Varying an antibody against phosphoglucosamine mutase

The surface this antibody covers on phosphoglucosamine mutase from Actinomycetes is a stretch of beta sheet, with a loop and a helical region beside it. The sheet mixes hydrophobic side chains with charged ones, while the helical side offers several polar groups.

The target sequence, possibly one domain of the enzyme: MTVLPQELINVSVADKHAVAQAVSVKQAVADAEAELGERGRVLLRPSGTEQLVRVMVEATTLEAARGTAQRIADIVAKPLS

The starting antibody Fv: VH: QVQLQQSGPRLVRPSQTLSLTCAISGDSVSNSSVAWSWIRQSPSRGLEWLGRTLYFGQWDNDYAVSVKSRITVNPDTSRNQFTLQLNSVTPEDTALYYCARASIKGGVLLGAPFDYWGQGTLVTVSS VL: QSALTQPASVSGSPGQSITISCTGTSSDIGGIDLVNWYQQHPDKAPKVLLYEVSKRPSGVSSRFSGSKSGNTASLTISGLQAEDQADYHCSSDFDKDEVVFGGGTKLTVL

All structures and outcomes here are computed, so each verdict reflects a predicted interface and no laboratory measurement. Each step mutates the working design, the best so far, and is compared with it. Antibody residues are marked heavy or light and numbered sequentially along each chain, without a standard antibody scheme.

What do heavy G106K and G107F do in CDR-H3?

Result: Predicted binding is weaker. Heavy G106 only grazes target V29, but heavy G107 makes a backbone-to-backbone hydrogen bond with target L44. Large side chains may obstruct that close approach, although the variant cannot be placed reliably enough to tell.

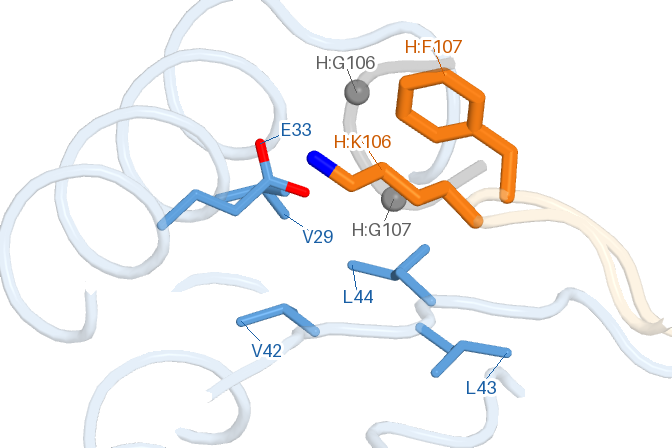
Heavy G106K and G107F near target V29, E33 and L44, with old side chains gray, new ones orange and target residues blue. Only one of the repeated predictions is pictured each time, with dashes for its possible hydrogen bonds; the text follows the consensus of the predictions, so the two can differ.

What about heavy G107S with light I32V?

Result: The pair underperforms in silico, and its pose is uncertain. Serine adds a side chain where heavy G107 bonds to target L44, and valine shortens the light residue resting on target H17. Either could be responsible.

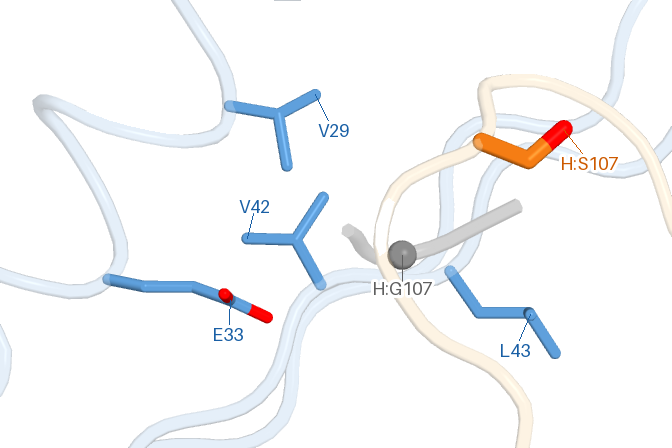
Heavy G107S, laid onto the earlier pose, near target V29, V42 and L43.

How do heavy F56I and G106N fare?

Result: This is a poorer predicted binder. Heavy F56, in CDR-H2, lies across target R41, V42, L43, M56, V57 and E58. Isoleucine may cover that patch less well, but there is no dependable pose, and the asparagine replacing a glycine near target V29 may also matter.

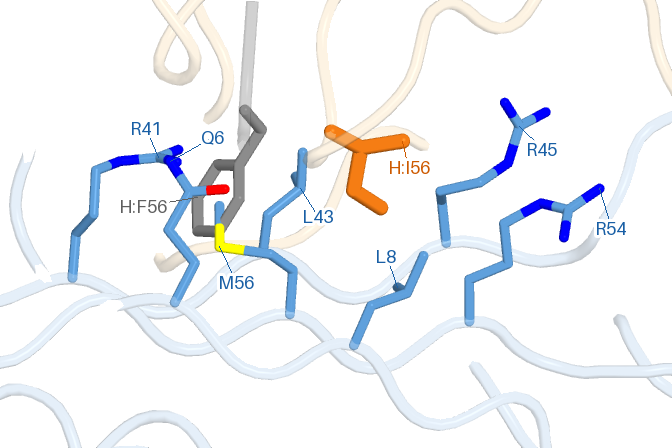
Heavy F56I among target R41, L43 and M56.

What happens with heavy V108I and light D97N?

Result: Predicted affinity rises sharply, and both mutations enter the working design. Heavy V108 only brushes target A20 and L44, whereas the longer isoleucine packs against target K26 and L44. Light 97 trades a hydrogen bond to the backbone of target G48 for one to that of P46, while resting on G48. Asparagine can donate a side-chain hydrogen bond, which charged aspartate cannot.

Nearby, heavy L109 gains a backbone bond with target L44, and heavy L110 and light L34 settle against target Q21. The loops appear to seat better, though neither mutation can take sole credit.

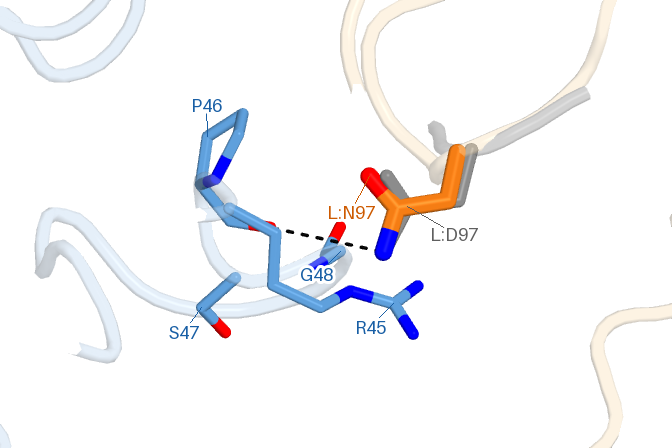
Light D97N beside target P46, S47 and G48.

What follows from heavy G57T and L109V?

Result: Predicted binding is much weaker. Threonine adds packing and a backbone hydrogen bond at target Q6, but valine loses leucine's backbone bond with target L44 and its packing on R45. Contacts with target K26 and Q21 also go, suggesting that CDR-H3 sits less snugly.

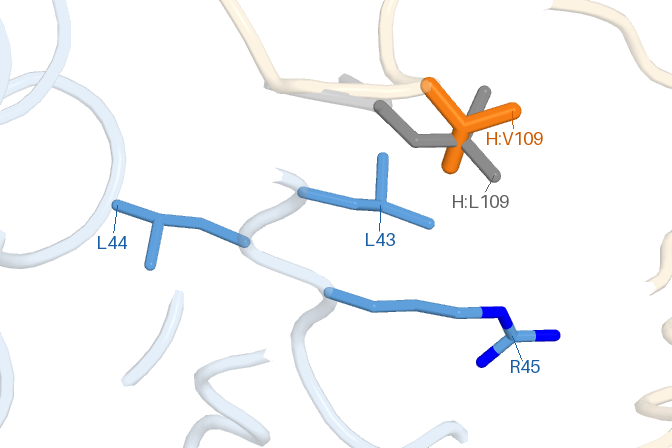
Heavy L109V beside target L43, L44 and R45.

How does heavy G57S combine with light N97G?

Result: The variant underperforms badly in silico. Serine meets target Q6, but glycine gives up the hold on target P46 and G48. Heavy I108 also leaves target L44, and light D95 loses a salt bridge to target K16. These losses plausibly outweigh the added contact.

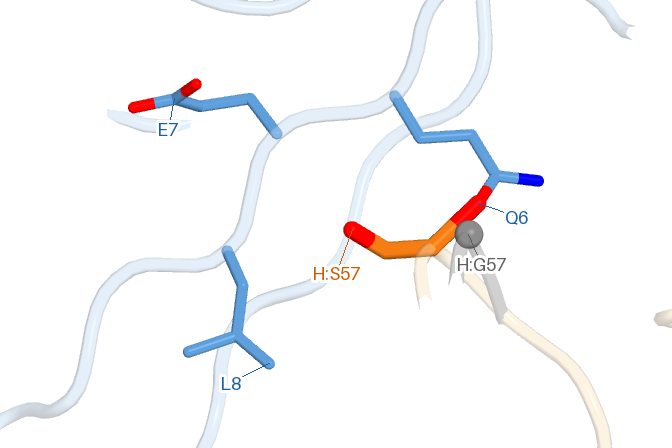
Heavy G57S near target Q6, E7 and L8, with the old binder laid onto the new pose.

What does heavy F56E do alone?

Result: It is predicted to weaken binding greatly, and no trustworthy pose emerges. The likely cause is that a negative charge replaces an aromatic ring against hydrophobic target L43 and M56, close to the acidic target E58.

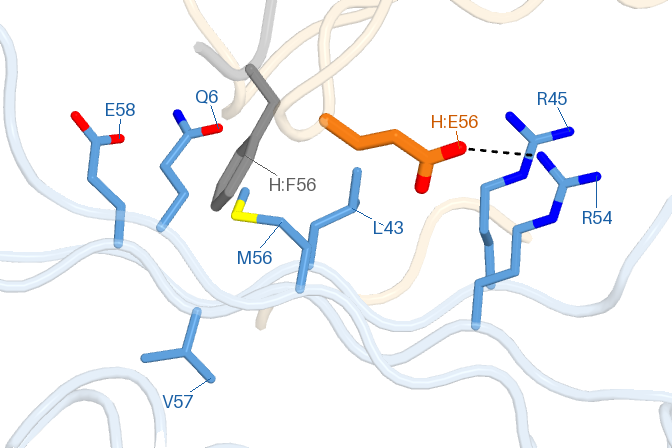
Heavy F56E among target L43, M56 and E58.

And heavy L109Q alone?

Result: Predicted affinity falls steeply. Leucine lies along target R45 and shares a backbone bond with target L44, while glutamine keeps no stable contact. Since both have the same backbone atoms, the hydrophobic side chain probably helps hold them in place. Heavy F56 also slips off target V42 and E58.

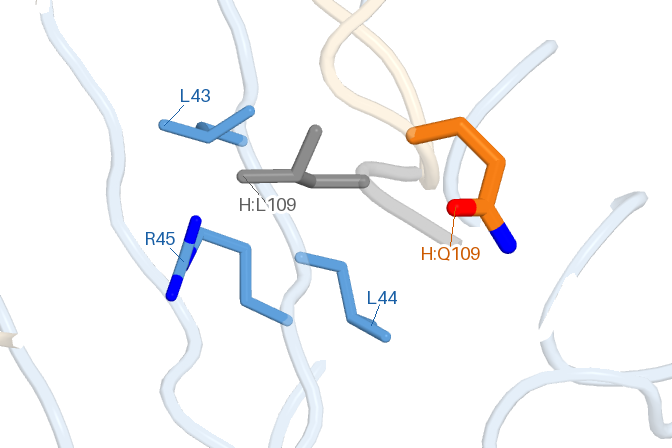
Heavy L109Q beside target L43, L44 and R45.

What comes of heavy S33R with light D33Y?

Result: The pair outperforms the working design in silico and is carried forward. Heavy 33 exchanges a hydrogen bond to target R41 for packing against it and a salt bridge to target E33, which may offset having two arginines close together. Light 33 goes from skimming target Q21 to packing on H17 and Q21. The two contributions cannot be separated here.

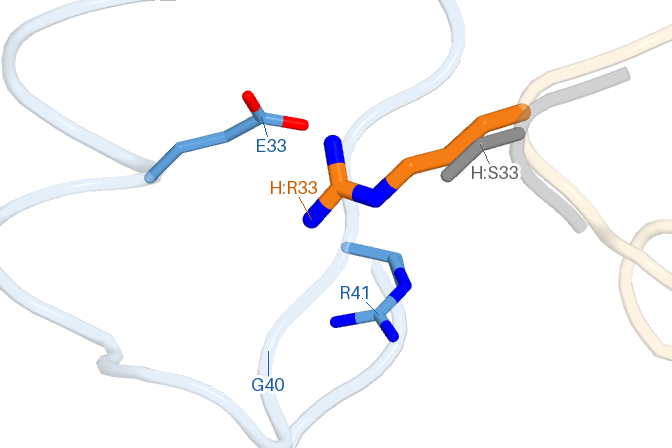
Heavy S33R with target E33, G40 and R41.

How do heavy F56Q and L109W compare?

Result: Predicted binding is weaker. Tryptophan keeps the backbone bond with target L44 and packs on L43 and R45. Glutamine, however, reaches only target L43 and M56 of the ring's broad patch. New hydrogen bonds elsewhere, to target E58 and Q6, apparently do not compensate.

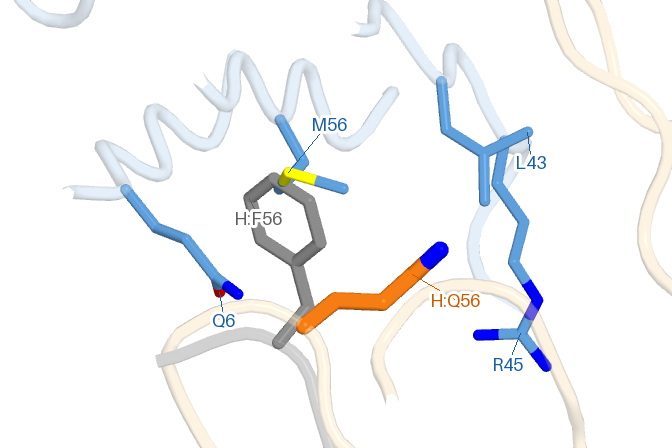
Heavy F56Q near target L43 and M56, with the old binder laid onto the new pose.

What is the effect of heavy L54W?

Result: It makes a far poorer predicted binder. Leucine scarcely reaches target L43 and R45, while tryptophan packs on target R45 and M56, and heavy F56 loses contact with target V42. The bulky ring may disturb its neighbour, but the contacts do not explain so large a drop.

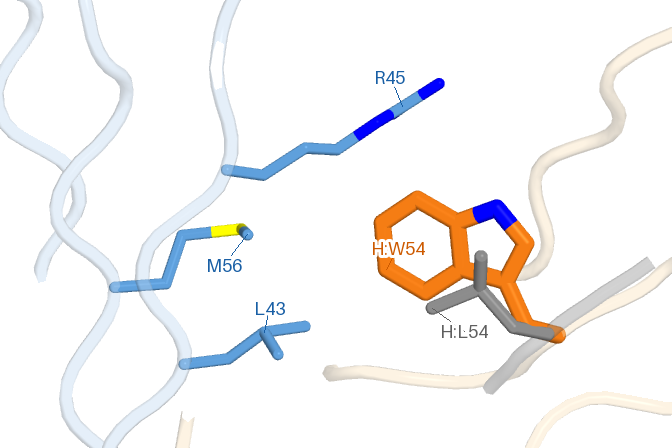
Heavy L54W beside target L43, R45 and M56.

What about heavy G57Y with light N97E?

Result: Predicted affinity falls sharply. Tyrosine packs on target Q6 and L8, with a backbone hydrogen bond to Q6. Glutamate forms a salt bridge with target K16 in place of asparagine's contact with G48, and light L34 leaves target Q21. The new contacts may come at the cost of the light chain's fit.

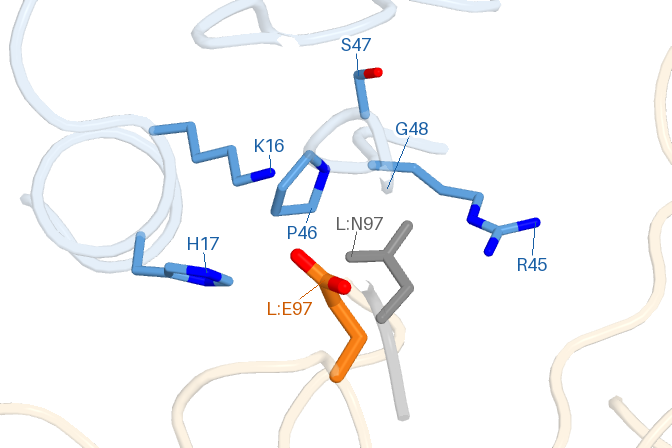
Light N97E near target K16, P46 and G48.

How do heavy D60L and light Y33W fare?

Result: Together they are predicted to weaken binding greatly. Tryptophan touches target H17 and Q21, as tyrosine does. Leucine packs on target R45 and M56 but cannot replace aspartate's salt bridges to R45 and R54. That loss is the likelier cause, though it is not tested alone.

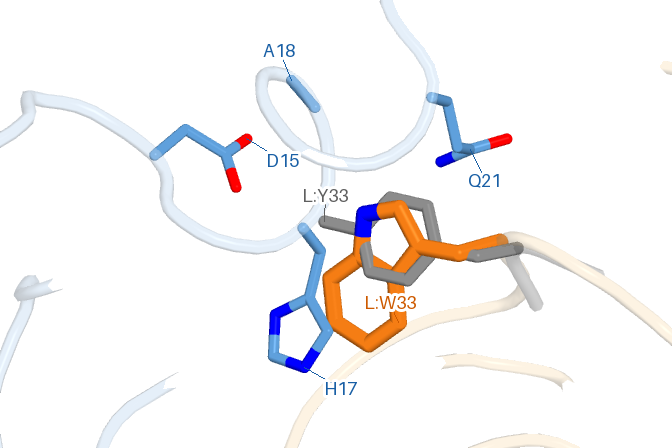
Light Y33W beside target H17 and Q21.

What does light Y33N do alone?

Result: Predicted binding is stronger, and asparagine joins the working design. The ring's packing on target H17 and Q21 gives way to backbone hydrogen bonds to Q21 from light N33 and G31. The smaller residue seems to let CDR-L1 align with this polar spot.

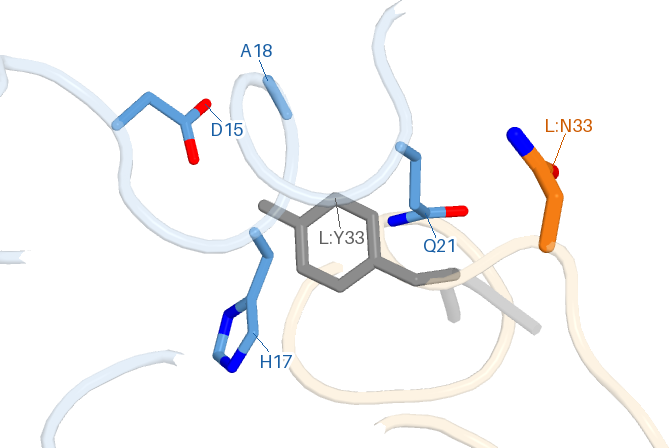
Light Y33N beside target H17, A18 and Q21.

What happens with heavy R33E and L110H?

Result: The variant underperforms heavily in silico and has no reliable pose. The charge reversal puts an acid where arginine pairs with target E33, inviting repulsion. Histidine replaces a leucine lying against target H17 and Q21, so both changes could contribute.

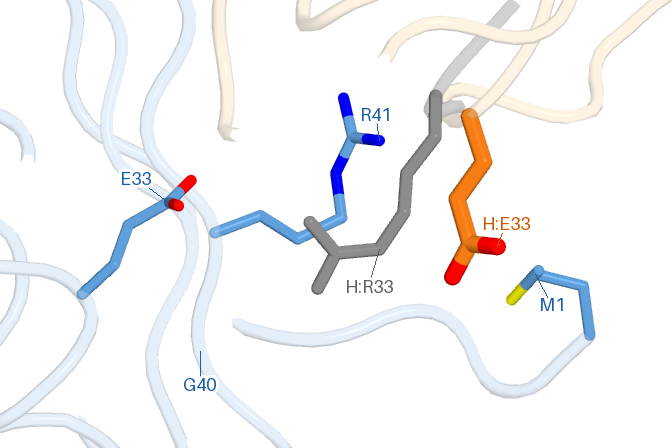
Heavy R33E near target E33 and R41.

What follows from heavy I104T and light I32V?

Result: Predicted binding is far weaker. Threonine still touches target L43, and light 32 shifts from target H17 to Q21. Heavy I108 loses target V29 and L44, while heavy L110 moves from target Q21 to P46. Two modest trims seem to rearrange the packing of CDR-H3.

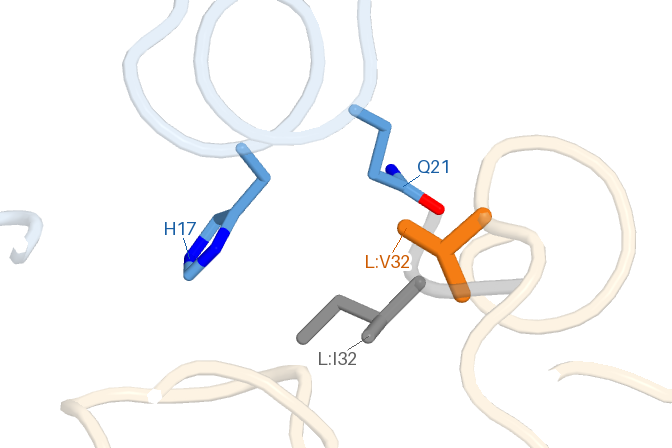
Light I32V with target H17 and Q21.

How does light I32H do by itself?

Result: Predicted affinity falls a long way. Histidine stays against target H17 and adds a hydrogen bond to Q21, but light G31 loses its own bond there. The salt bridges from heavy R33 to target E33 and light D95 to target K16 also vanish, suggesting a wider shift.

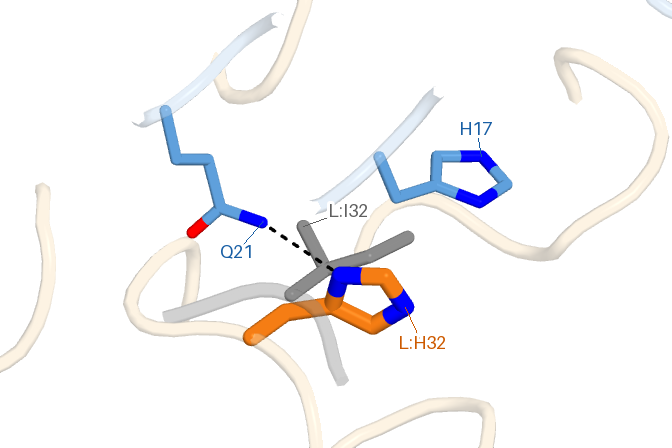
Light I32H with target H17 and Q21.

What comes of heavy R52E with light N33H?

Result: This is a much poorer predicted binder. Glutamate turns a like-charge encounter with target R45 into a salt bridge, but histidine finds no lasting contact. The backbone bonds from light 31 and 33 to target Q21 disappear, as do the salt bridges to target E33 and K16, which probably outweighs the local gain.

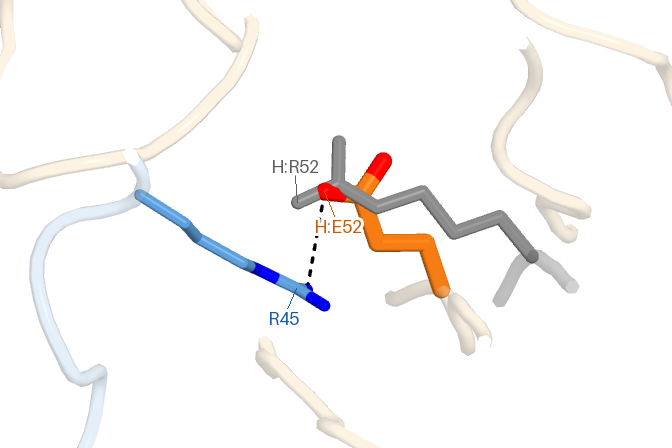
Heavy R52E beside target R45.

The best design overall carries heavy S33R and V108I with light D33N and D97N. Its modelled interface is confident, and its predicted binding is far stronger than the starting antibody's.

Its sequence: VH: QVQLQQSGPRLVRPSQTLSLTCAISGDSVSNSRVAWSWIRQSPSRGLEWLGRTLYFGQWDNDYAVSVKSRITVNPDTSRNQFTLQLNSVTPEDTALYYCARASIKGGILLGAPFDYWGQGTLVTVSS VL: QSALTQPASVSGSPGQSITISCTGTSSDIGGINLVNWYQQHPDKAPKVLLYEVSKRPSGVSSRFSGSKSGNTASLTISGLQAEDQADYHCSSDFDKNEVVFGGGTKLTVL

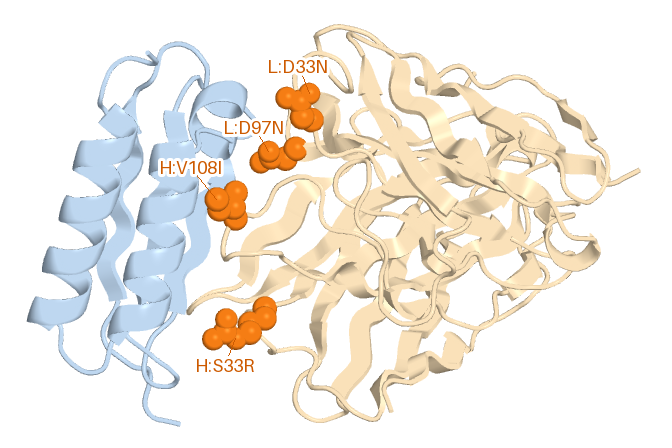
The final complex, with the target pale blue, the binder pale orange and side chains that differ from the start as orange spheres.

On the target's sheet, the predictions favor phenylalanine at heavy 56 over target L43 and M56, and a CDR-H3 whose backbone pairs with target L44. That loop does best with glycine at heavy 107, isoleucine at heavy 108 and leucine at heavy 109. Around it, they favor aspartate at heavy 60 facing target R45 and R54, and arginine at heavy 33 reaching target E33. In the light chain, they favor isoleucine at 32 against target H17, asparagine at 33 by target Q21, and asparagine at 97 on the target's P46 to G48 loop. Several of these preferences rest only on paired mutations.

The predictions disfavor a negative charge at heavy 56, glutamine at heavy 109, tryptophan at heavy 54 and histidine at light 32. Every variant that replaces glycine at heavy 57, 106 or 107 also underperforms in silico, though always alongside another change. On this surface, a new contact tends not to pay when existing ones to target L44 or Q21 are lost with it.